User: The target is an amidohydrolase from Lysobacter.

Target sequence: MGCDIHVHLERRDERGRFVEIPQVPDEYPLGVRNYSRFAFLAGVRNWANIIPLSSPRGLPHDVSATVREQSDEWDVDGHSHSWLTLHELLTFDYDQPLLFREGGRDPRCTEATYRELLDEEFLSELRDLQASGVARVVFWFDN

Starting minibinder: NRQQELRERRRRLQEDYQEEEQRTQRTMNMLANLLHRLLSAPDAGSPQTQRKIAQVEQDYYELDDFAEQLEREYQQEKQQIRRQEQ

In silico complex, binder last:
Amino acid sequence: MGCDIHVHLERRDERGRFVEIPQVPDEYPLGVRNYSRFAFLAGVRNWANIIPLSSPRGLPHDVSATVREQSDEWDVDGHSHSWLTLHELLTFDYDQPLLFREGGRDPRCTEATYRELLDEEFLSELRDLQASGVARVVFWFDN
Amino acid sequence: NRQQELRERRRRLQEDYQEEEQRTQRTMNMLANLLHRLLSAPDAGSPQTQRKIAQVEQDYYELDDFAEQLEREYQQEKQQIRRQEQ
């Protein structure tokens, strides 16, 4: 039993519309089951009780047709749909101290900063996505 | 119609599970922080404080077991509804 993330990458076309960057076989950027990442991205599996980058935003109203089709295929099995721009993800101050919701730090959370909570591969994956022209990540979860 | 009713039942089931799971996690976080405060207190060695520690630990593990059962029941109920949708 567990929770998985389903990530879809979007870029802007020449007219400023979002289009999906096609998935490459055997490449699943940001797709690993990592509950610290889920907590940061959307407050999902947020056992450490951190303040996330964002609560779930739903699918963006201007989501690409192919990503909308993927979300529709998940139907009611998907939950906590959201999106974040690469700009938001890359300009976040990961060296700030972790902030916690009401109730405070979970004692099992020994990390001091968002950078320490998140693995080094997370930030490196974000930089790779930027280099590949990704403008926005759209995602949801299932259990 | 039947298919729409089943899909709506799955949606409600998912929403109810997420809400209850979040409540359970908030309570577990509260108990974990209470436990930390009791273990760090100057009187942590006293018999009275040790009894409180034991009770909070028991409550925490019982709630953790409840959270696991909640997820299992959700998966079982989801699968039952999905079979009826076939």

All structures and binding effects discussed here are predictions, with no measurements behind them. What does the binder replacement Q75Y do?

Expert: The modelled interaction gets much stronger, and this mutant becomes the incumbent, the design that further replacements build on. In binder helix 2, Gln75 hydrogen-bonds to the backbone of target Asn143. Tyr75 instead rests against target Met1 and Asn143 and bonds to the Gly2 backbone. The binder also shifts and changes contacts elsewhere, so the ring's own interactions may explain only part of the gain.

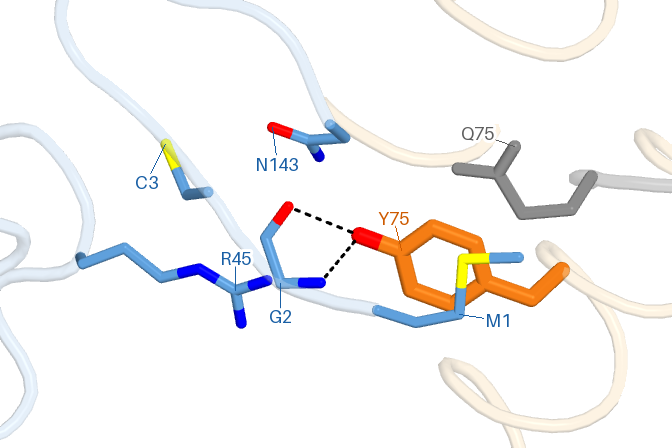
Q75Y beside target Met1, Gly2 and Asn143, with the old side chain gray, the new one orange and target residues blue. Throughout, dashed lines are the polar contacts of just the one model drawn; the description keeps to bonds found in a majority of the models.

User: What about R11E with Y75H?

Expert: This mutant scores far below the incumbent. Binder Arg11, in helix 1, lies against target Val76, but neither new side chain can be placed reliably. Glutamate may be repelled by nearby target Asp75 and Asp77, and histidine may not reproduce tyrosine's contacts. The two effects cannot be separated.

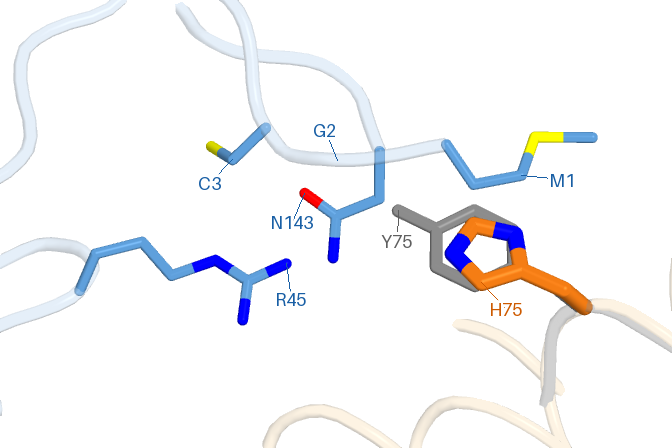
Y75H overlaid on the incumbent's pose, near target Met1, Gly2 and Asn143.

User: And Y75I alone?

Expert: Predicted binding is greatly reduced. Isoleucine still touches target Met1 but loses the Gly2 hydrogen bond, and both it and binder Tyr74 lose contact with target Asn143. Hydrophobic bulk alone seems insufficient beside these polar backbone groups.

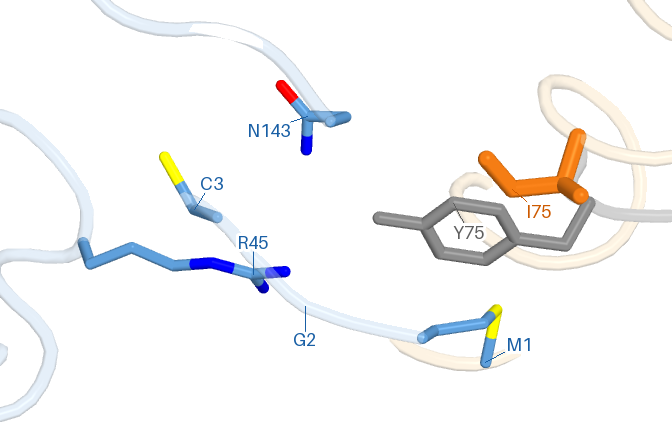
Y75I with target Met1, Gly2 and Asn143.

User: How does N29E fare?

Expert: It is predicted to be strongly deleterious. Asn29, in binder helix 1, hydrogen-bonds to target Asn49 and Arg101, while the mutant has no dependable bound arrangement. Glutamate might look suitable near arginine, but it is longer and cannot donate a side-chain hydrogen bond, which may spoil the fit.

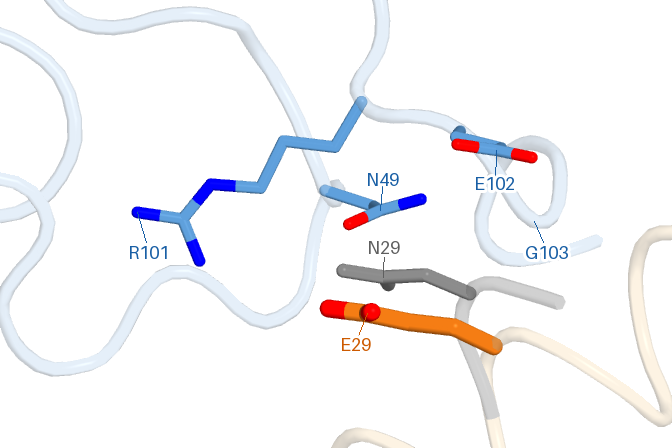
N29E with target Asn49 and Arg101.

User: What happens with R10F?

Expert: The modelled interaction gets much weaker. Binder Arg10, in helix 1, leans on target Val76 and forms a salt bridge with Asp77. The mutant's placement is uncertain, but phenylalanine cannot supply the positive charge that this acidic loop probably favors.

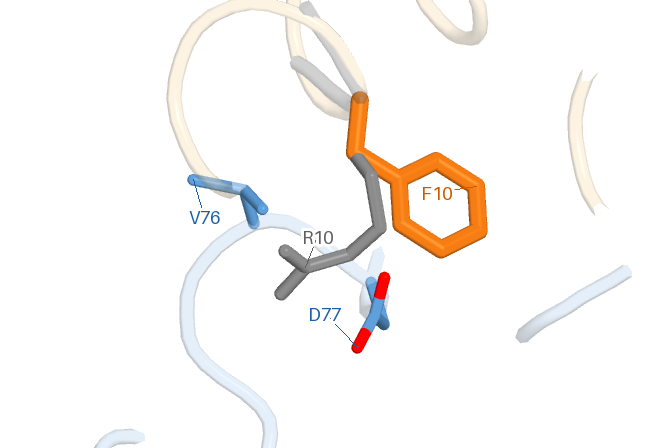
R10F overlaid on the incumbent's pose, beside target Val76 and Asp77.

User: What about Y60R and Y61M together?

Expert: The pair is predicted to impair binding severely. In binder helix 2, Tyr60 lies along target Arg101, Arg105, Asp106 and Pro107, hydrogen-bonding to Arg101 and the Arg105 backbone. Binder Tyr61 also touches that proline. No trustworthy pose emerges for the mutant. Removing both rings and adding positive charge among arginines are plausible causes, though neither replacement is isolated.

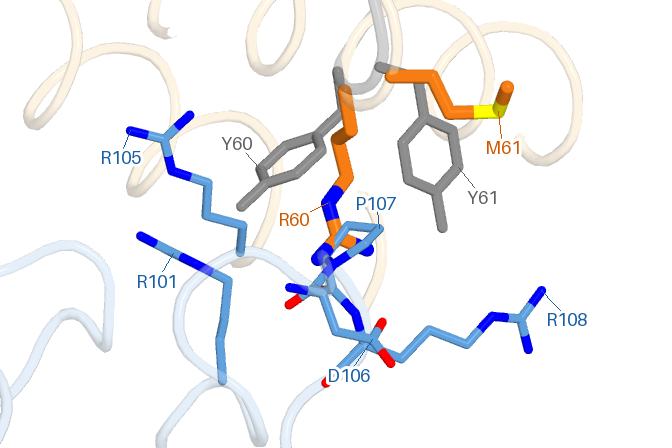
Y60R and Y61M overlaid on the incumbent's pose, with target Arg101, Arg105 and Pro107.

User: And R10Y with Y75N?

Expert: Predicted binding is sharply reduced. The new contacts are uncertain, but tyrosine cannot keep binder Arg10's salt bridge to target Asp77, and asparagine may be too short to span target Met1, Gly2 and Asn143. Either could contribute.

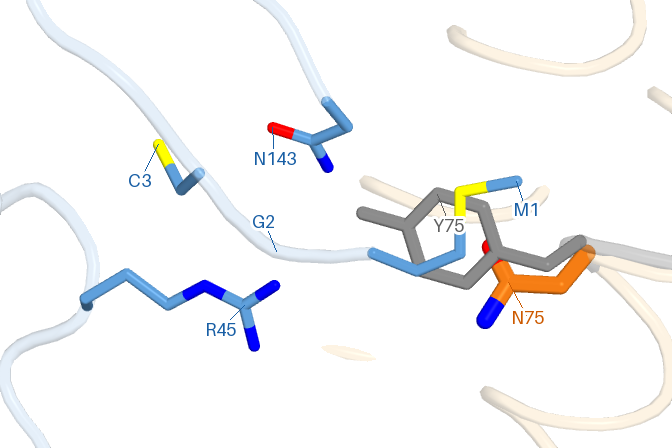
Y75N overlaid on the incumbent's pose, near target Met1, Gly2 and Asn143.

User: What does Q25I do?

Expert: It is predicted to improve binding and joins Tyr75 in the incumbent. Midway along binder helix 1, both glutamine and isoleucine sit against target Asn46 and Trp47. Since the partners are unchanged, a reasonable inference is that a nonpolar side chain suits the tryptophan ring better than an amide does.

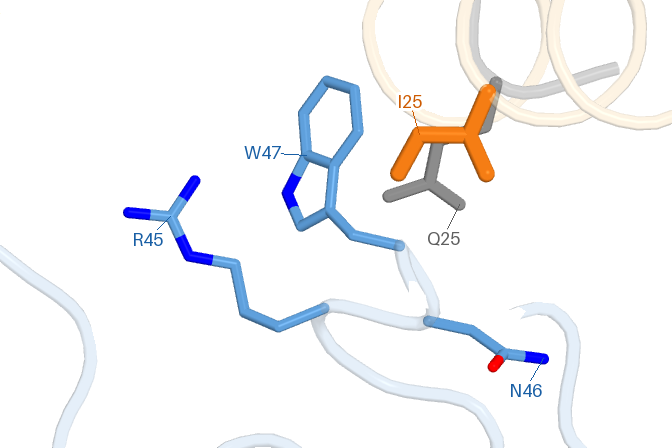
Q25I with target Arg45, Asn46 and Trp47.

User: What if Y75Q now restores the original glutamine?

Expert: Predicted binding is essentially unchanged, and the incumbent keeps Tyr75. Glutamine touches target Met1 and hydrogen-bonds to the backbone of Asn143 in place of Gly2. Binder Gln14, Gln18 and Glu71 gain hydrogen bonds to the target, which may compensate. Tyrosine's earlier advantage therefore seems to depend on the surrounding sequence or pose.

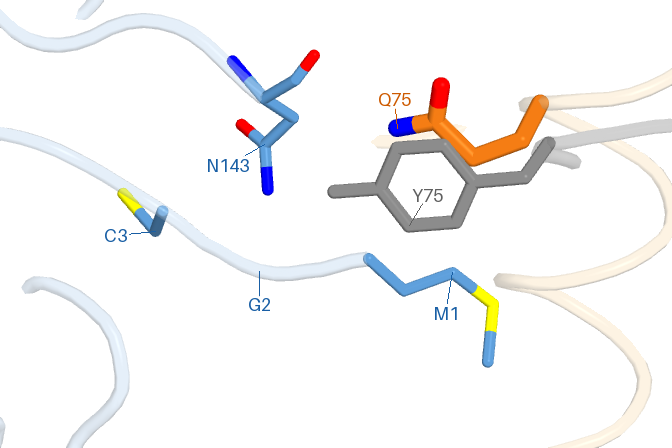
Y75Q with target Met1, Gly2 and Asn143.

User: How about Q14D with H36Q?

Expert: The combination is predicted to be neutral and is not kept. In binder helix 1, Gln14's contact with target His79 gives way to an aspartate near the similarly charged Asp77, while position 36 loses its hold on target Leu99. New contacts, including binder Thr24 against target Trp47, may offset these apparent costs.

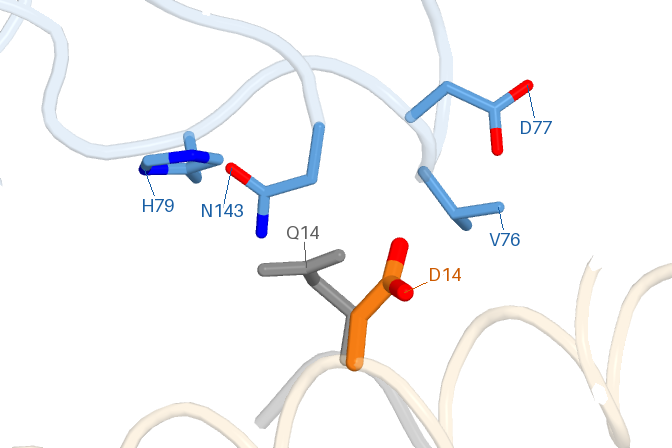
Q14D with target Asp77 and His79.

User: And R7N?

Expert: This mutant scores below the incumbent. Near the start of binder helix 1, Arg7 forms a salt bridge with target Asp75 and touches Val76, whereas asparagine scarcely reaches either. Binder Arg82 also loses its bridge to target Asp77. Both length and charge probably matter here.

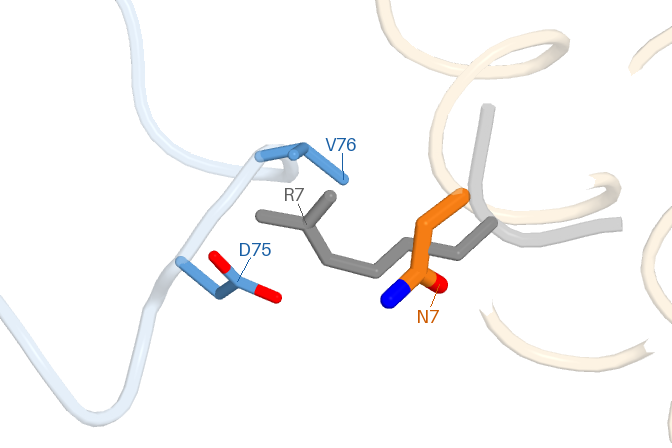
R7N with target Asp75 and Val76.

User: What do E21L and Y60W do together?

Expert: The modelled interaction gets stronger, and both enter the incumbent. In binder helix 1, Leu21 trades glutamate's salt bridge with target Arg45 for nonpolar contact with Trp47. Binder Trp60 loses tyrosine's hydrogen bonds but still covers target Arg101, Arg105, Asp106 and Pro107. Better packing may outweigh the lost polar bonds, although neither replacement can take sole credit.

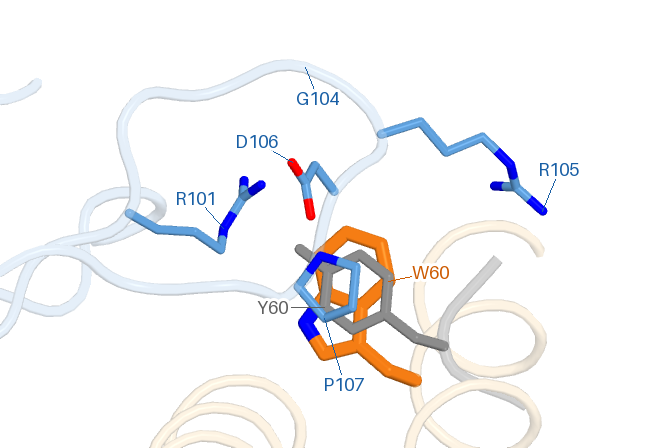
Y60W with target Arg101, Arg105, Asp106 and Pro107.

User: What about Y17F, Q18N and A32N?

Expert: Together they are predicted to be beneficial, and all three helix 1 replacements are carried forward. Where binder Ala32 hardly reaches the target, Asn32 hydrogen-bonds to the backbone of target Pro107 and touches Cys109. Binder Asn18 keeps glutamine's bond to target Asn143 and still rests on His79, though without a hydrogen bond to it. Position 17 stays peripheral. The added backbone bond is an appealing explanation, but no mutant tests it alone.

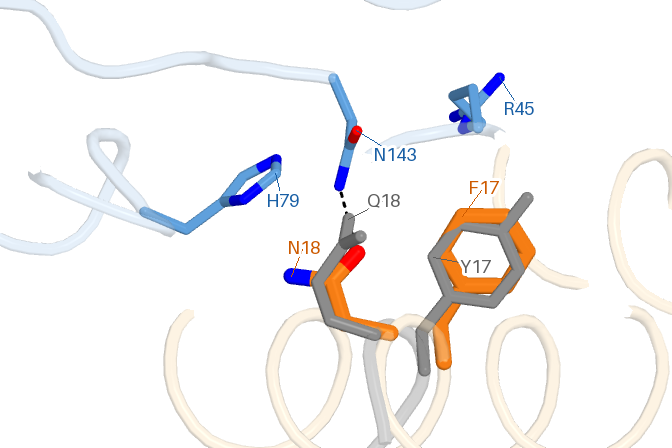
Q18N and Y17F with target Arg45, His79 and Asn143.

User: And Q14N with L21E?

Expert: This mutant scores about level with the incumbent, which stays. Binder Asn14 retains only glutamine's bond to the target Val76 backbone, losing Asp77, His79 and Asn143. Binder Glu21 keeps leucine's contacts with target Arg45 and Trp47 and restores the Arg45 salt bridge, so gains and losses may cancel.

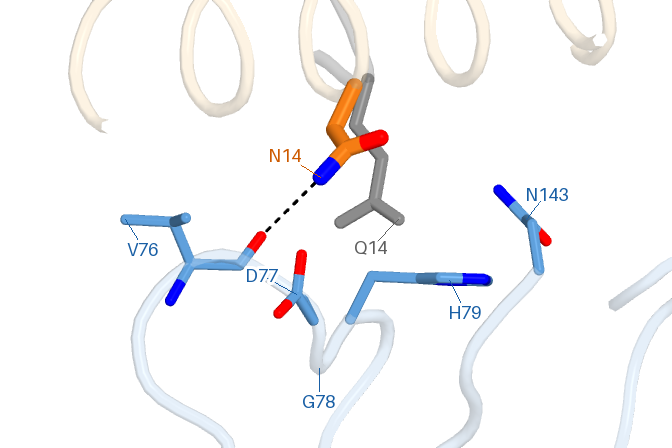
Q14N with target Val76, Asp77, His79 and Asn143.

User: What does N33M do?

Expert: It is predicted to be neutral, so Asn33 remains. This helix 1 position exchanges a hydrogen bond to target Asn49 for nonpolar contact with Leu99, while binder Glu57 loses its salt bridge to target Arg108. The trade appears roughly even.

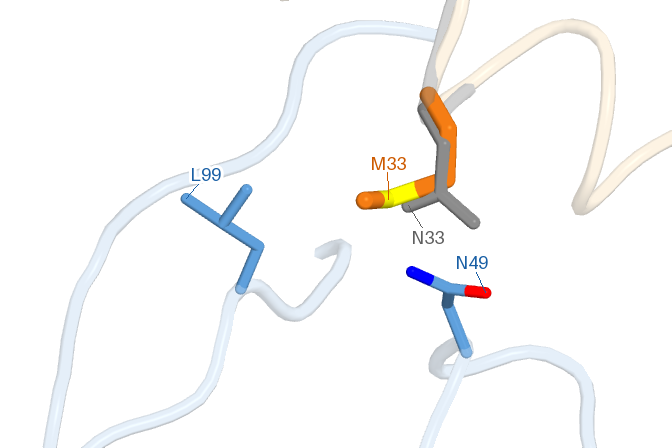
N33M with target Asn49 and Leu99.

User: How does Q22F fare?

Expert: Predicted binding is about the same, and the incumbent stands. Either side chain only grazes target Gly43 from helix 1, so the ring probably has little to cover. Binder Arg7 and Gln14 lose some contacts without evident cost.

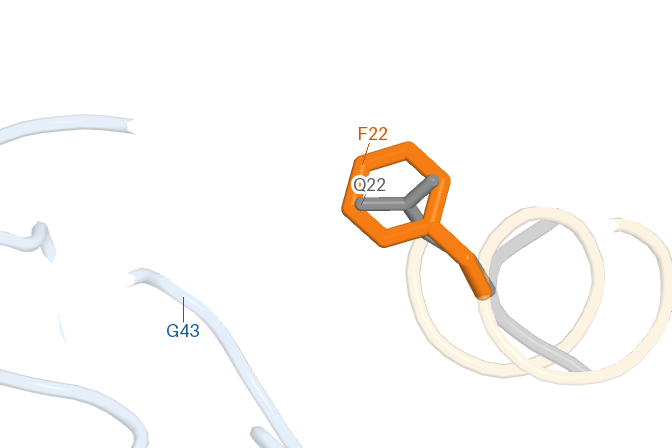
Q22F with target Gly43.

User: And H36V?

Expert: It is predicted to impair binding and is not kept. Late in binder helix 1, His36 rests on target Leu99, while valine touches Cys109 instead. The earlier mutant containing H36Q also loses Leu99 yet is neutral, so these contacts do not fully explain the decline.

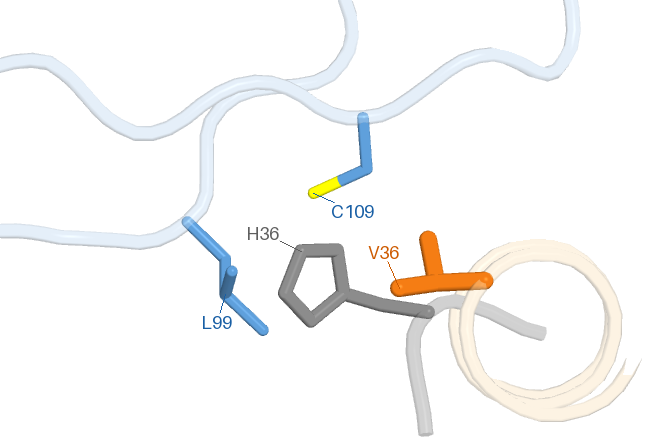
H36V with target Leu99 and Cys109.

User: Which design is best overall, and what does this target want from a binder?

Expert: The best carries Y17F, Q18N, E21L, Q25I, A32N, Y60W and Q75Y, and its predicted binding is greatly improved over the start.

Its sequence: NRQQELRERRRRLQEDFNEELQRTIRTMNMLNNLLHRLLSAPDAGSPQTQRKIAQVEQDWYELDDFAEQLEREYYQEKQQIRRQEQ

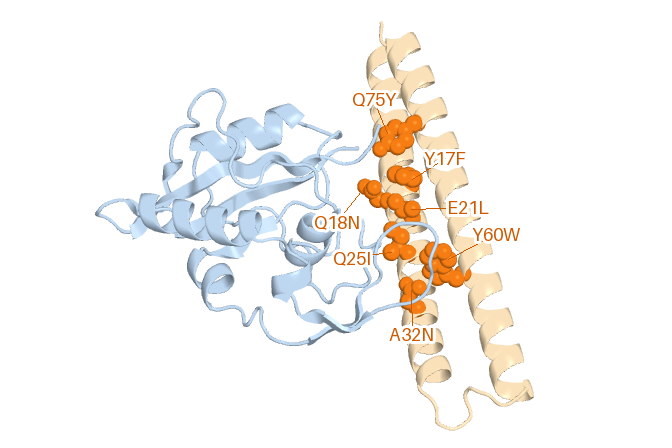
The final complex, with the target pale blue, the binder pale orange and side chains that differ from the start as orange spheres.

The predictions favor long, positive side chains at binder positions 7 and 10, facing target Asp75 and Asp77. Against target Trp47 they favor nonpolar Ile25, with Leu21 alongside, though Glu21 is tolerated in one combination. Small amides at binder positions 29 and 32 supply hydrogen bonds to target loops, and aromatic rings at 60 and 61 cover the loop around target Pro107, although the evidence for 32, 60 and 61 comes from combined replacements. At position 75 they favor a side chain that both touches target Met1 and hydrogen-bonds to nearby backbone: tyrosine or, once Ile25 is present, glutamine.

They disfavor removing Arg7 or Arg10, putting glutamate at 29, valine at 36 or isoleucine at 75, and exchanging the rings at 60 and 61 for arginine and methionine. Added hydrophobicity at 22 or 33 brings no predicted gain.